Nanobody design against the actinorhodin acyl carrier protein

The target is the actinorhodin polyketide synthase acyl carrier protein from Actinoplanes. Proteins of this kind hold a growing polyketide chain and present it to the enzymes that build it.

Target sequence: MTTFTMEDLGAVLKDAAGAPETGAWNDDVLDLPFYELGYDSLALLEVSARIGRQFKIAIPDDAVVEMKTPRIAVEYINARITGA

The binder is a nanobody of 120 residues, with this starting sequence: QVQLVESGGGLVQAGGSLRLSCAASGSIFPLDFMGWYRQAPGKQREVVATSYLDEKDHYADSVKGRFTISRDNDKNTVDLQMNNLKPEDTADYYCRASEKISDNQILRYWGQGTQVTVSS

Predicted structure:
């Protein structure tokens, strides 16, 4: 059971940086790089900061660099939530 | 400057096949990403199939087993073989490519699209 979902990520991304440049947000884009979807590192830092505040977890800036795809981001965030 | 030119669209009956092709000009190196997206009338554009250097090809769930992406890095082309076509596959199909210049500079390209109409 996950506590952070692809839908949750999409909502934070849309609010912080806008909808993906490519179009639809769903499980078909799980393994596409964020830069392909139109998000730069500044957007990811902002999104990560928001998620960290909302879920009371630490997401270091160097961990954000490693979140290449939505799948990796969702997995990282869930691991931090459950490993608290 | 990269330019993408699609070809191969058309009208086909359900159950039929089409092969789309996209040629990229203007780059002497293989592009980091080449892939296909589609947009049906009244719907959001959606990913169909992607090819990323040194990674496994990916497919939207609705096309798995029916569509095959193939890439020729020497020619900077990407093809989409579409088999067992369904009316739901009717859309404008767009080639997309990306070129990573640096960690903070990624160039992204769209083709003008090729229309696929699948009649029932």
């Amino acid at each position: 059971m996950t506590t952070f979902t692809m839908e949750d990520l999409g909502a934070v991304l849309k609010d912080a940086a806008g909808a993906p440049e490519t179009g639809a947000w769903n499980d078909d884009v799980l393994d596409l790089p964020f830069y392909e979807l139109g998000y730069d590192s500044l957007a990811l830092l902002e999104v990560s900061a928001r998620i960290g505040r909302q879920f009371k977890i630490a997401i270091p800036d160097d961990a954000v660099v490693e979140m290449k795809t939505p799948r990796i981001a969702v997995e990282y965030i869930n691991a931090r939530i459950t490993g608290a | 400057q990269v330019q993408l030119v699609e070809s191969g669209g058309g009208l086909v009956q359900a159950g039929g096949s089409l092969r789309l092709s996209c040629a990229a000009s203007g780059s002497i190196f293989p592009l980091d990403f080449m892939g296909w997206y589609r947009q049906a009338p009244g719907k959001q554009r959606e990913v169909v199939a992607t090819s990323y250097l040194d990674e496994k090809d990916h497919y939207a769930d609705s096309v798995k087993g029916r569509f095959t992406i193939s890439r020729d890095n020497d020619k900077n082309t990407v093809d989409l073989q579409m088999n067992n076509l369904k009316p739901e596959d009717t859309a404008d199909y767009y080639c997309r490519a990306s070129e990573k210049i640096s960690d903070n500079q990624i160039l992204r390209y769209w083709g003008q699209g090729t229309q696929v109409t699948v009649s029932s």

The site runs through loops and helices from the target's Glu21 to Leu42. It is acidic, with Glu21, Asp28, Glu36 and Asp40 lying among hydrophobic residues such as Leu32, Pro33 and Tyr35. The nanobody approaches it with both its framework and its CDR loops. Numbering is sequential along each chain and follows no antibody scheme.

All structures and binding outcomes here come from computation, and none has been measured. Each round mutates the running best, initially the starting design, and is compared with it.

Round 1. Arg96 to Asp, in the binder's CDR3, is predicted to bind far more weakly. The arginine forms salt bridges with the target's Glu21 and Glu36, hydrogen bonds to the Glu36 backbone and lies against Thr22. With aspartate, no reliable bound arrangement emerges. A negative charge placed between these glutamates probably turns attraction into repulsion. Arg96 stays.

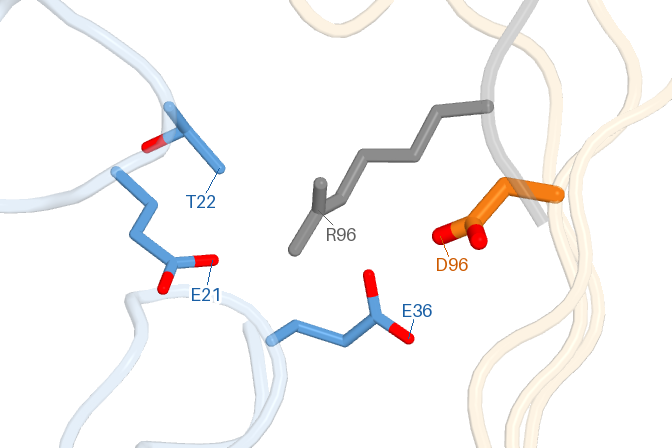
Arg96 to Asp near Glu21, Thr22 and Glu36, with the old side chain in gray, the new one in orange and target residues in blue. These views use one predicted model apiece and draw its polar contacts as dashes; the text goes by what most predictions agree on, which may be fewer bonds.

Round 2. Phe33 to Leu, in CDR1, leaves predicted binding about the same. Both side chains rest against the target's Glu36, and the binder's Arg108 picks up a contact with the target's Gly38. The ring appears dispensable, since either residue offers only a nonpolar surface to an acidic neighbor. The mutation is not kept.

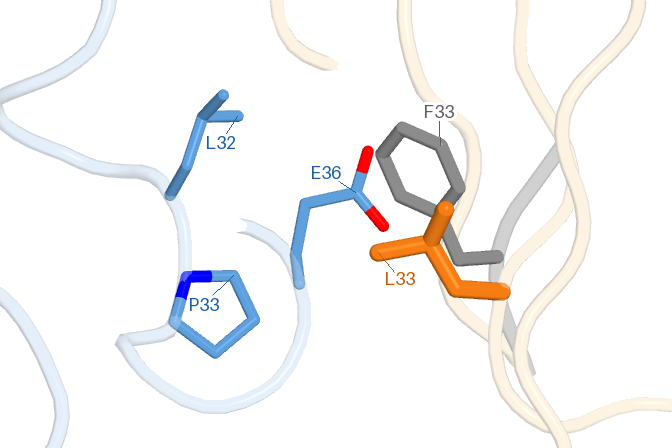
Phe33 to Leu, with the target's Leu32, Pro33 and Glu36.

Round 3. With Asn104 to Asp, in CDR3, the design is predicted to bind about as tightly as before. Neither residue holds a lasting contact with the target at this stage, which may be why the added negative charge is tolerated. The running best is unchanged.

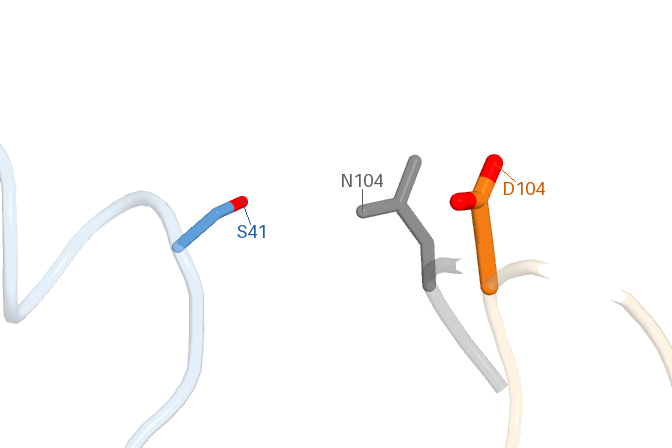
Asn104 to Asp, with the target's Ser41.

Round 4. Tyr59 to Asp, in CDR2, gives a design predicted to bind more weakly. Neither side chain touches the target consistently, so the contacts do not explain the loss. Removing a ring might unsettle the nanobody locally, or the extra charge might be unwelcome near an acidic target. Tyr59 is retained.

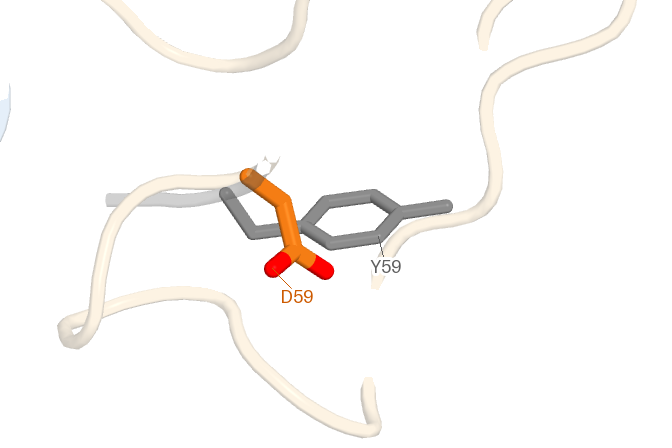
Tyr59 to Asp, with no target residue near enough to be drawn.

Round 5. Ser98 to Thr, in CDR3, is predicted to bind more tightly. Threonine preserves the serine's hydrogen bond to the target's Glu36 and adds contact with Tyr35, while the binder's Arg108 comes against the target's Gly38. The extra methyl group plausibly fills a little space without sacrificing the hydroxyl. This design becomes the running best.

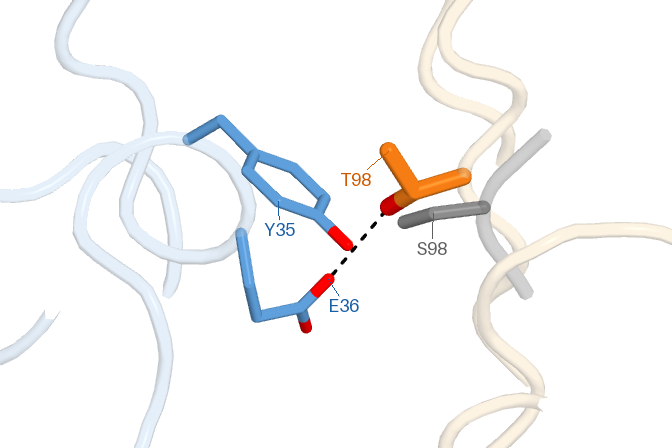
Ser98 to Thr, with the target's Tyr35 and Glu36.

Round 6. For Arg96 to Pro, the prediction is much weaker binding. No dependable complex is obtained to replace the one in which arginine bridges the target's Glu21 and Glu36. Proline has neither the charge nor the reach for that role, and it may also distort the backbone at the base of CDR3. The mutation is dropped.

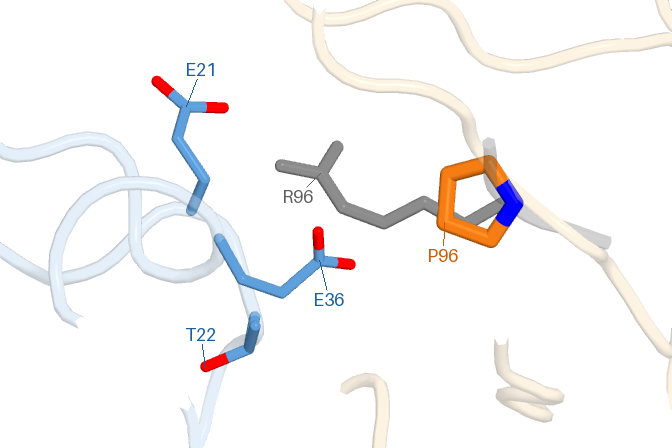
Arg96 to Pro, with the target's Glu21, Thr22 and Glu36.

Round 7. Lys100 to Leu, in CDR3, makes no appreciable difference to predicted binding. Lysine lies against the target's Tyr35, and leucine does likewise. The contact seems to rely on the hydrocarbon part of the side chain, with little help from the charge. Lys100 remains.

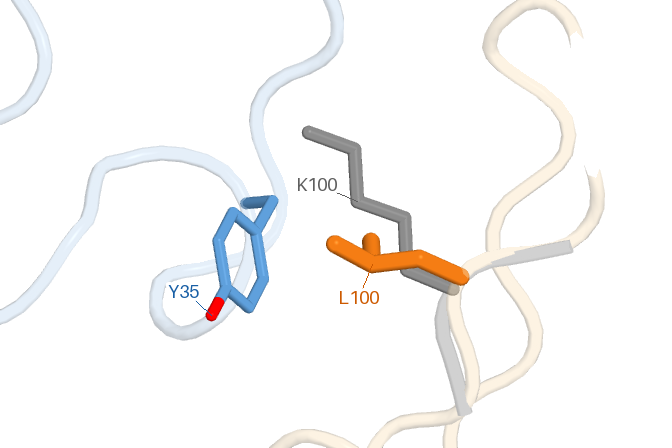
Lys100 to Leu, with the target's Tyr35.

Round 8. After Tyr52 to Val, in CDR2, predicted binding is essentially level. Valine maintains the tyrosine's contact with the target's Pro33. Elsewhere, the binder's Asp32 meets the target's Tyr35, and Arg96 loses touch with the target's Thr22. A small hydrophobic residue apparently does as much here as tyrosine. The running best stands.

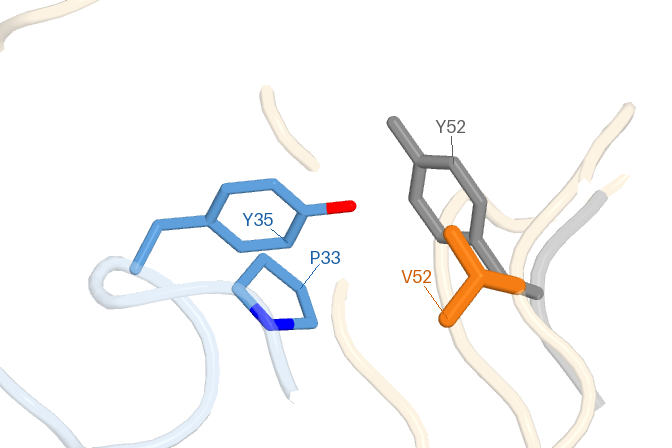
Tyr52 to Val, with the target's Pro33 and Tyr35.

Round 9. Arg96 to His and Arg108 to Tyr, both in CDR3, are together predicted to bind far more weakly. Histidine hydrogen bonds to the target's Glu36, but the salt bridges vanish, as does the bond from the binder's Trp110 to the target's Glu21. Tyr108 keeps the arginine's contacts with the target's Tyr35 backbone and Gly38, adds a backbone hydrogen bond at Gly38 and touches Glu21 and Glu36. These gains probably cannot offset the removal of positive charge, though the cost cannot be divided between the mutations. Neither is kept.

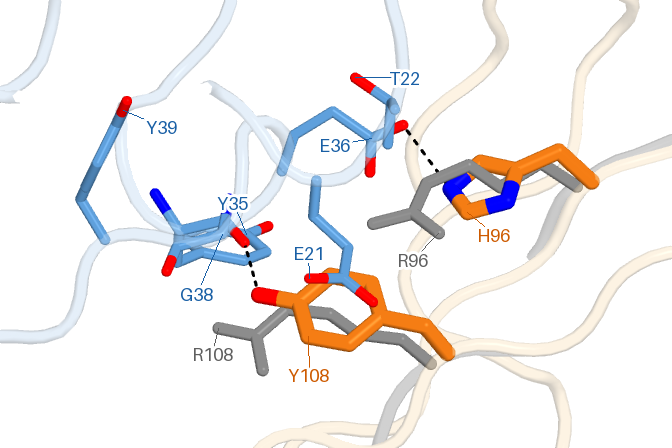
Arg96 to His and Arg108 to Tyr, with target residues including Glu21, Tyr35, Glu36 and Gly38.

Round 10. Phe33 to Ser yields a design predicted to bind more tightly. Where the ring only leaned on the target's Glu36, serine hydrogen bonds to it. The binder's Asn104 also gains a hydrogen bond to the target's Ser41, and Arg108 reaches the target's Glu21. In exchange, the binder's Thr50 leaves the target's Leu32, while at the target's Glu36, Thr98 loses its hydrogen bond and Arg96 its close packing, though the salt bridge persists. Since leucine at 33 made no difference, a small polar partner seems to suit the glutamate better than a nonpolar one. Ser33 joins Thr98 in the running best.

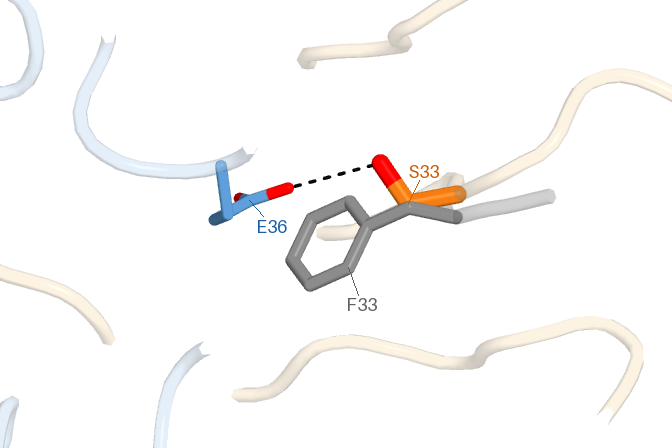
Phe33 to Ser, with the target's Glu36.

Round 11. Leu53 to Ser in CDR2, combined with Ile101 to Leu in CDR3, is predicted to bind about as well as the running best. Neither position engages the target consistently, before or after. The binder's Tyr52 gains contact with the target's Leu32, and Ile106 with the target's Asp40, to no evident benefit. Both mutations are left behind.

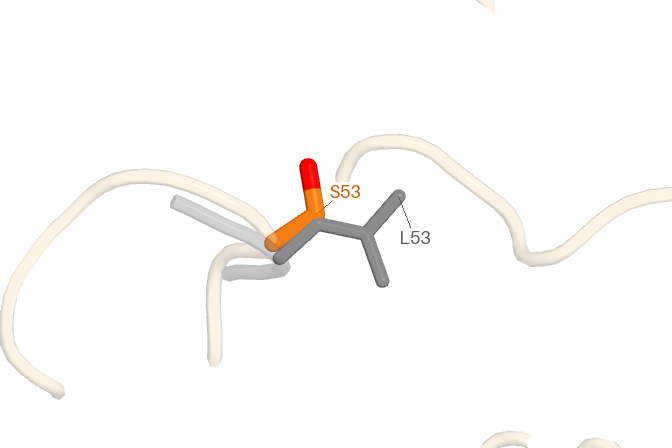
Leu53 to Ser, with no target residue close enough to appear.

Round 12. Tyr52 to Phe and Glu55 to Gly, both in CDR2, make a design predicted to bind more tightly. Tyrosine touches the target's Pro33 and phenylalanine spreads across Leu32, Pro33, Tyr35 and Glu36, while the binder's Thr98 settles against that same glutamate. Position 55 has no lasting contact in either form. Losing the hydroxyl may let the ring sit more snugly, and losing Glu55 may ease repulsion or relax the loop. Neither mutation is tested alone, so the gain belongs to the pair, and both are carried forward.

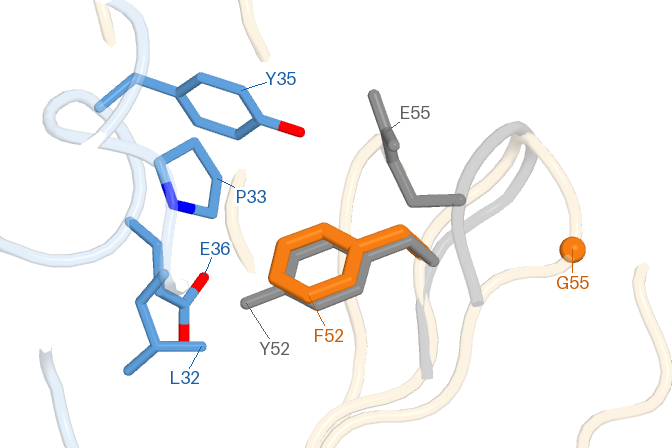
Tyr52 to Phe and Glu55 to Gly, with the target's Leu32, Pro33, Tyr35 and Glu36.

Round 13. Asp103 to Tyr, in CDR3, has little effect on predicted binding. The aspartate's backbone hydrogen bonds to the target's Ser41, whereas tyrosine loses those bonds and only grazes the target's Val65. The binder's Lys100 regains the target's Tyr35, and Thr98 slips off the target's Glu36. The bonds to Ser41 therefore look expendable or easily compensated. Asp103 stays.

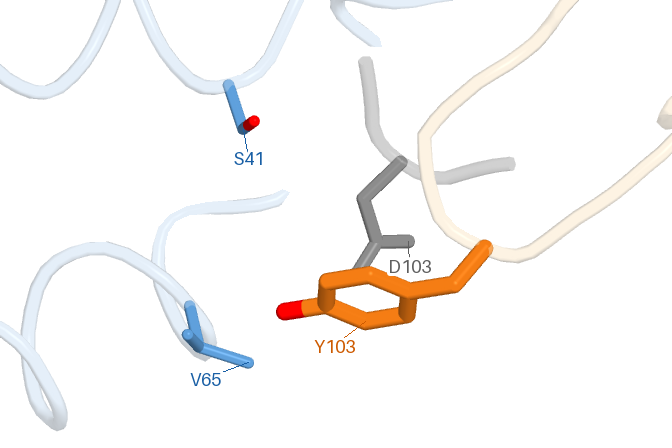
Asp103 to Tyr, with the target's Ser41 and Val65.

Round 14. With Arg96 to Phe and Asn104 to Ile, the design is predicted to bind more weakly. Phenylalanine lies against the target's Thr22 and Glu36 but cannot form salt bridges. Isoleucine keeps the asparagine's contact with the target's Leu42 and loses its hydrogen bond to Ser41. The binder's Trp110 and Thr98 part from the target's Glu21 and Glu36 respectively, although Thr50 gains a hydrogen bond to Glu36 and Arg108 touches the target's Gly38. Earlier rounds make the lost charge the likelier cause, but this round does not isolate it. The pair is set aside.

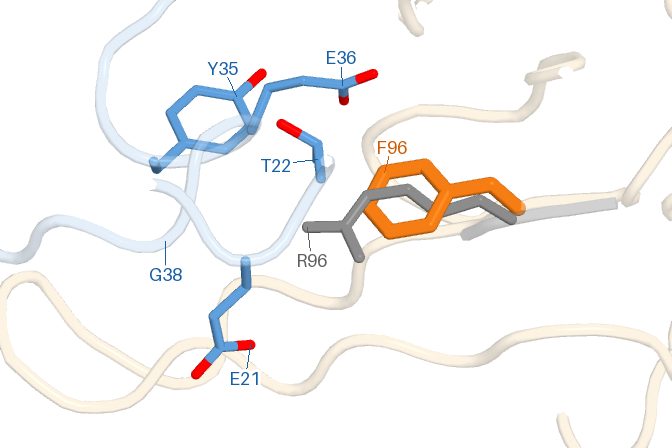
Arg96 to Phe, with the target's Glu21, Thr22, Tyr35, Glu36 and Gly38.

Round 15. Asn104 to Met is predicted to bind neither more tightly nor more weakly. Methionine gives up the hydrogen bond to the target's Ser41 and stays against Leu42. Either that bond is worth little, or a more hydrophobic contact makes up for it. The running best keeps Asn104.

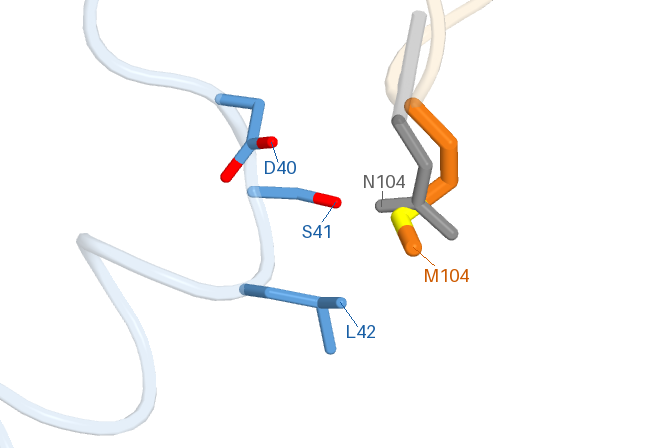
Asn104 to Met, with the target's Asp40, Ser41 and Leu42.

Round 16. Asn104 to Thr leaves the binding prediction much where it was. Threonine also touches the target's Leu42 and, despite its hydroxyl, does not reproduce the bond to Ser41. With a long nonpolar residue and a short polar one both tolerated, this position appears undemanding. The mutation is not adopted.

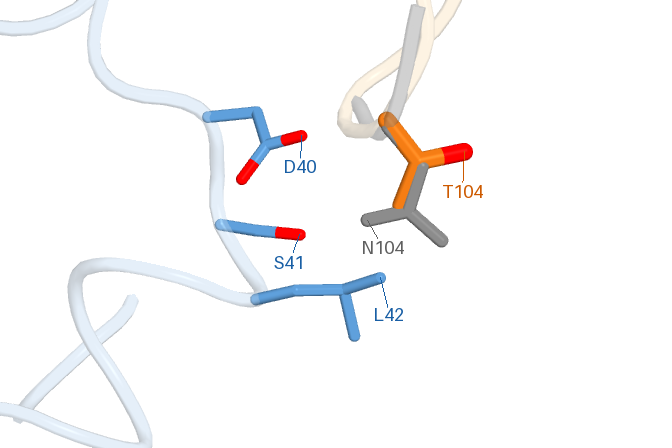
Asn104 to Thr, with the target's Asp40, Ser41 and Leu42.

Round 17. Arg96 to Lys gives roughly unchanged predicted binding. Lysine retains the salt bridge and backbone hydrogen bond with the target's Glu36, along with the Thr22 contact, but loses the salt bridge to Glu21. The binder's Thr98 switches from touching the target's Glu36 to hydrogen bonding with it. Set beside the other replacements at 96, this suggests that the key feature is a long, positive side chain reaching Glu36. Arg96 remains in the running best.

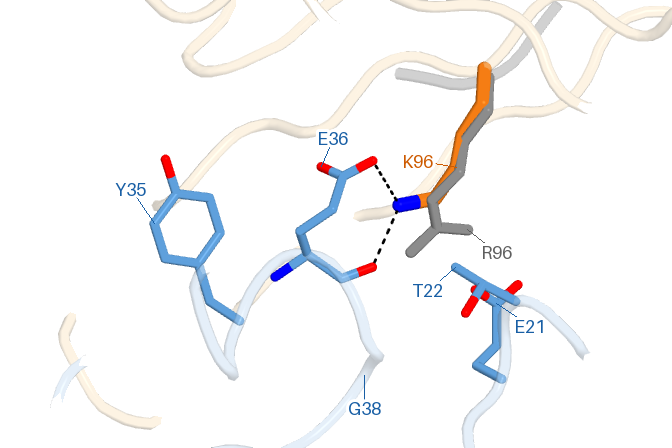
Arg96 to Lys, with the target's Glu21, Thr22, Tyr35, Glu36 and Gly38.

Round 18. Phe52 to Asp is predicted to bind more weakly. The ring's contacts with the target's Leu32, Pro33, Tyr35 and Glu36 disappear, and aspartate finds no stable partner. The binder's Glu46 also ends up near the target's like-charged Asp28. A short, charged residue is probably a poor cover for this largely hydrophobic patch. Phe52 is retained.

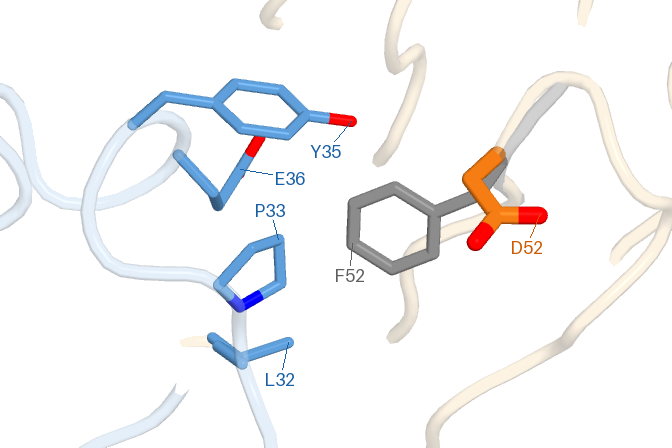
Phe52 to Asp, with the target's Leu32, Pro33, Tyr35 and Glu36.

Round 19. Phe52 to Tyr together with Arg108 to Asp is predicted to bind far more weakly. Beforehand, Phe52 covers the patch around the target's Pro33 and Arg108 lies against the target's Glu21. Afterward, no trustworthy bound structure is found. Tyrosine at 52 was compatible with the complex in earlier designs, so the charge reversal beside Glu21 is the stronger suspect, although it is not tested alone. Neither mutation is carried forward.

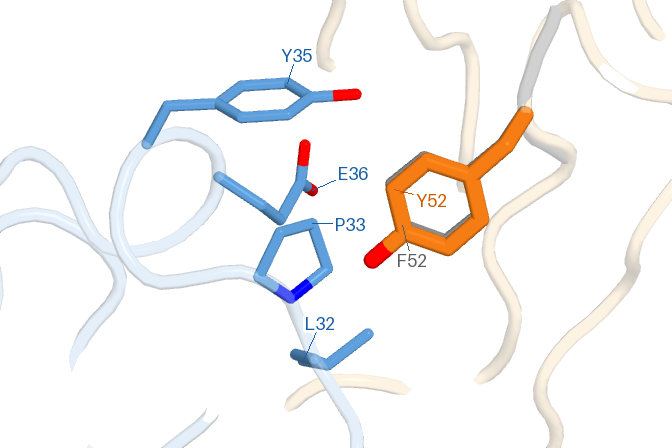
Phe52 to Tyr, laid onto the earlier design's pose, with the target's Leu32, Pro33, Tyr35 and Glu36.

The best design overall is the one from round 12, carrying Phe33 to Ser, Tyr52 to Phe, Glu55 to Gly and Ser98 to Thr. It is predicted to bind far more tightly than the starting design, and its interface is modelled with confidence.

Final sequence: QVQLVESGGGLVQAGGSLRLSCAASGSIFPLDSMGWYRQAPGKQREVVATSFLDGKDHYADSVKGRFTISRDNDKNTVDLQMNNLKPEDTADYYCRATEKISDNQILRYWGQGTQVTVSS

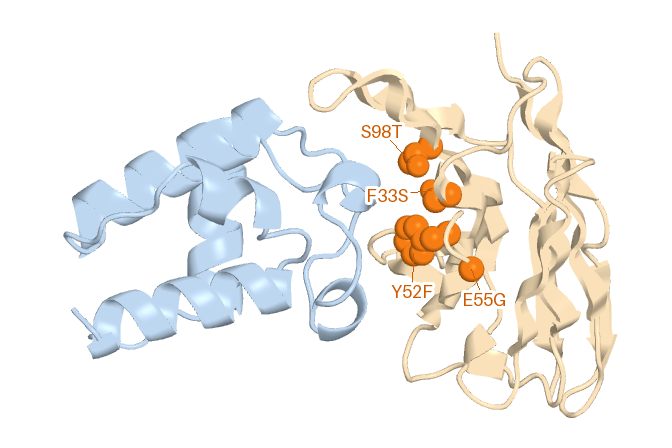
The whole final complex, with the target in pale blue, the binder in pale orange and the side chains that differ from the start as orange spheres.

The predictions favor a binder built around the target's Glu36 and Glu21. Binder position 96 needs a long, positive side chain, with arginine and lysine performing alike. Around Glu36, the preferred residues are a small hydrogen bond donor, serine, at binder position 33 and threonine at 98. Over the target's Leu32, Pro33 and Tyr35, the best result comes from phenylalanine at 52, paired with glycine at 55.

The framework supplies much of the remaining modelled interface. The binder's Tyr37 and Trp110 hydrogen bond to the target's Glu36 and Glu21 respectively, Arg45 bonds to the target backbone at Glu21, Thr22 and Ala24, and Val47 lies against the target's Asp28 and Leu32. These residues are never varied, so their importance is inferred from structure alone. Binder positions 100, 103 and 104 tolerate the single substitutions tried, without predicted gain.

The predictions argue against removing the positive charge at binder position 96 and against aspartate at 52, 59 or 96, and probably at 108. Arg108 and Tyr59 are best left in place, even though the tyrosine makes no consistent contact with the target.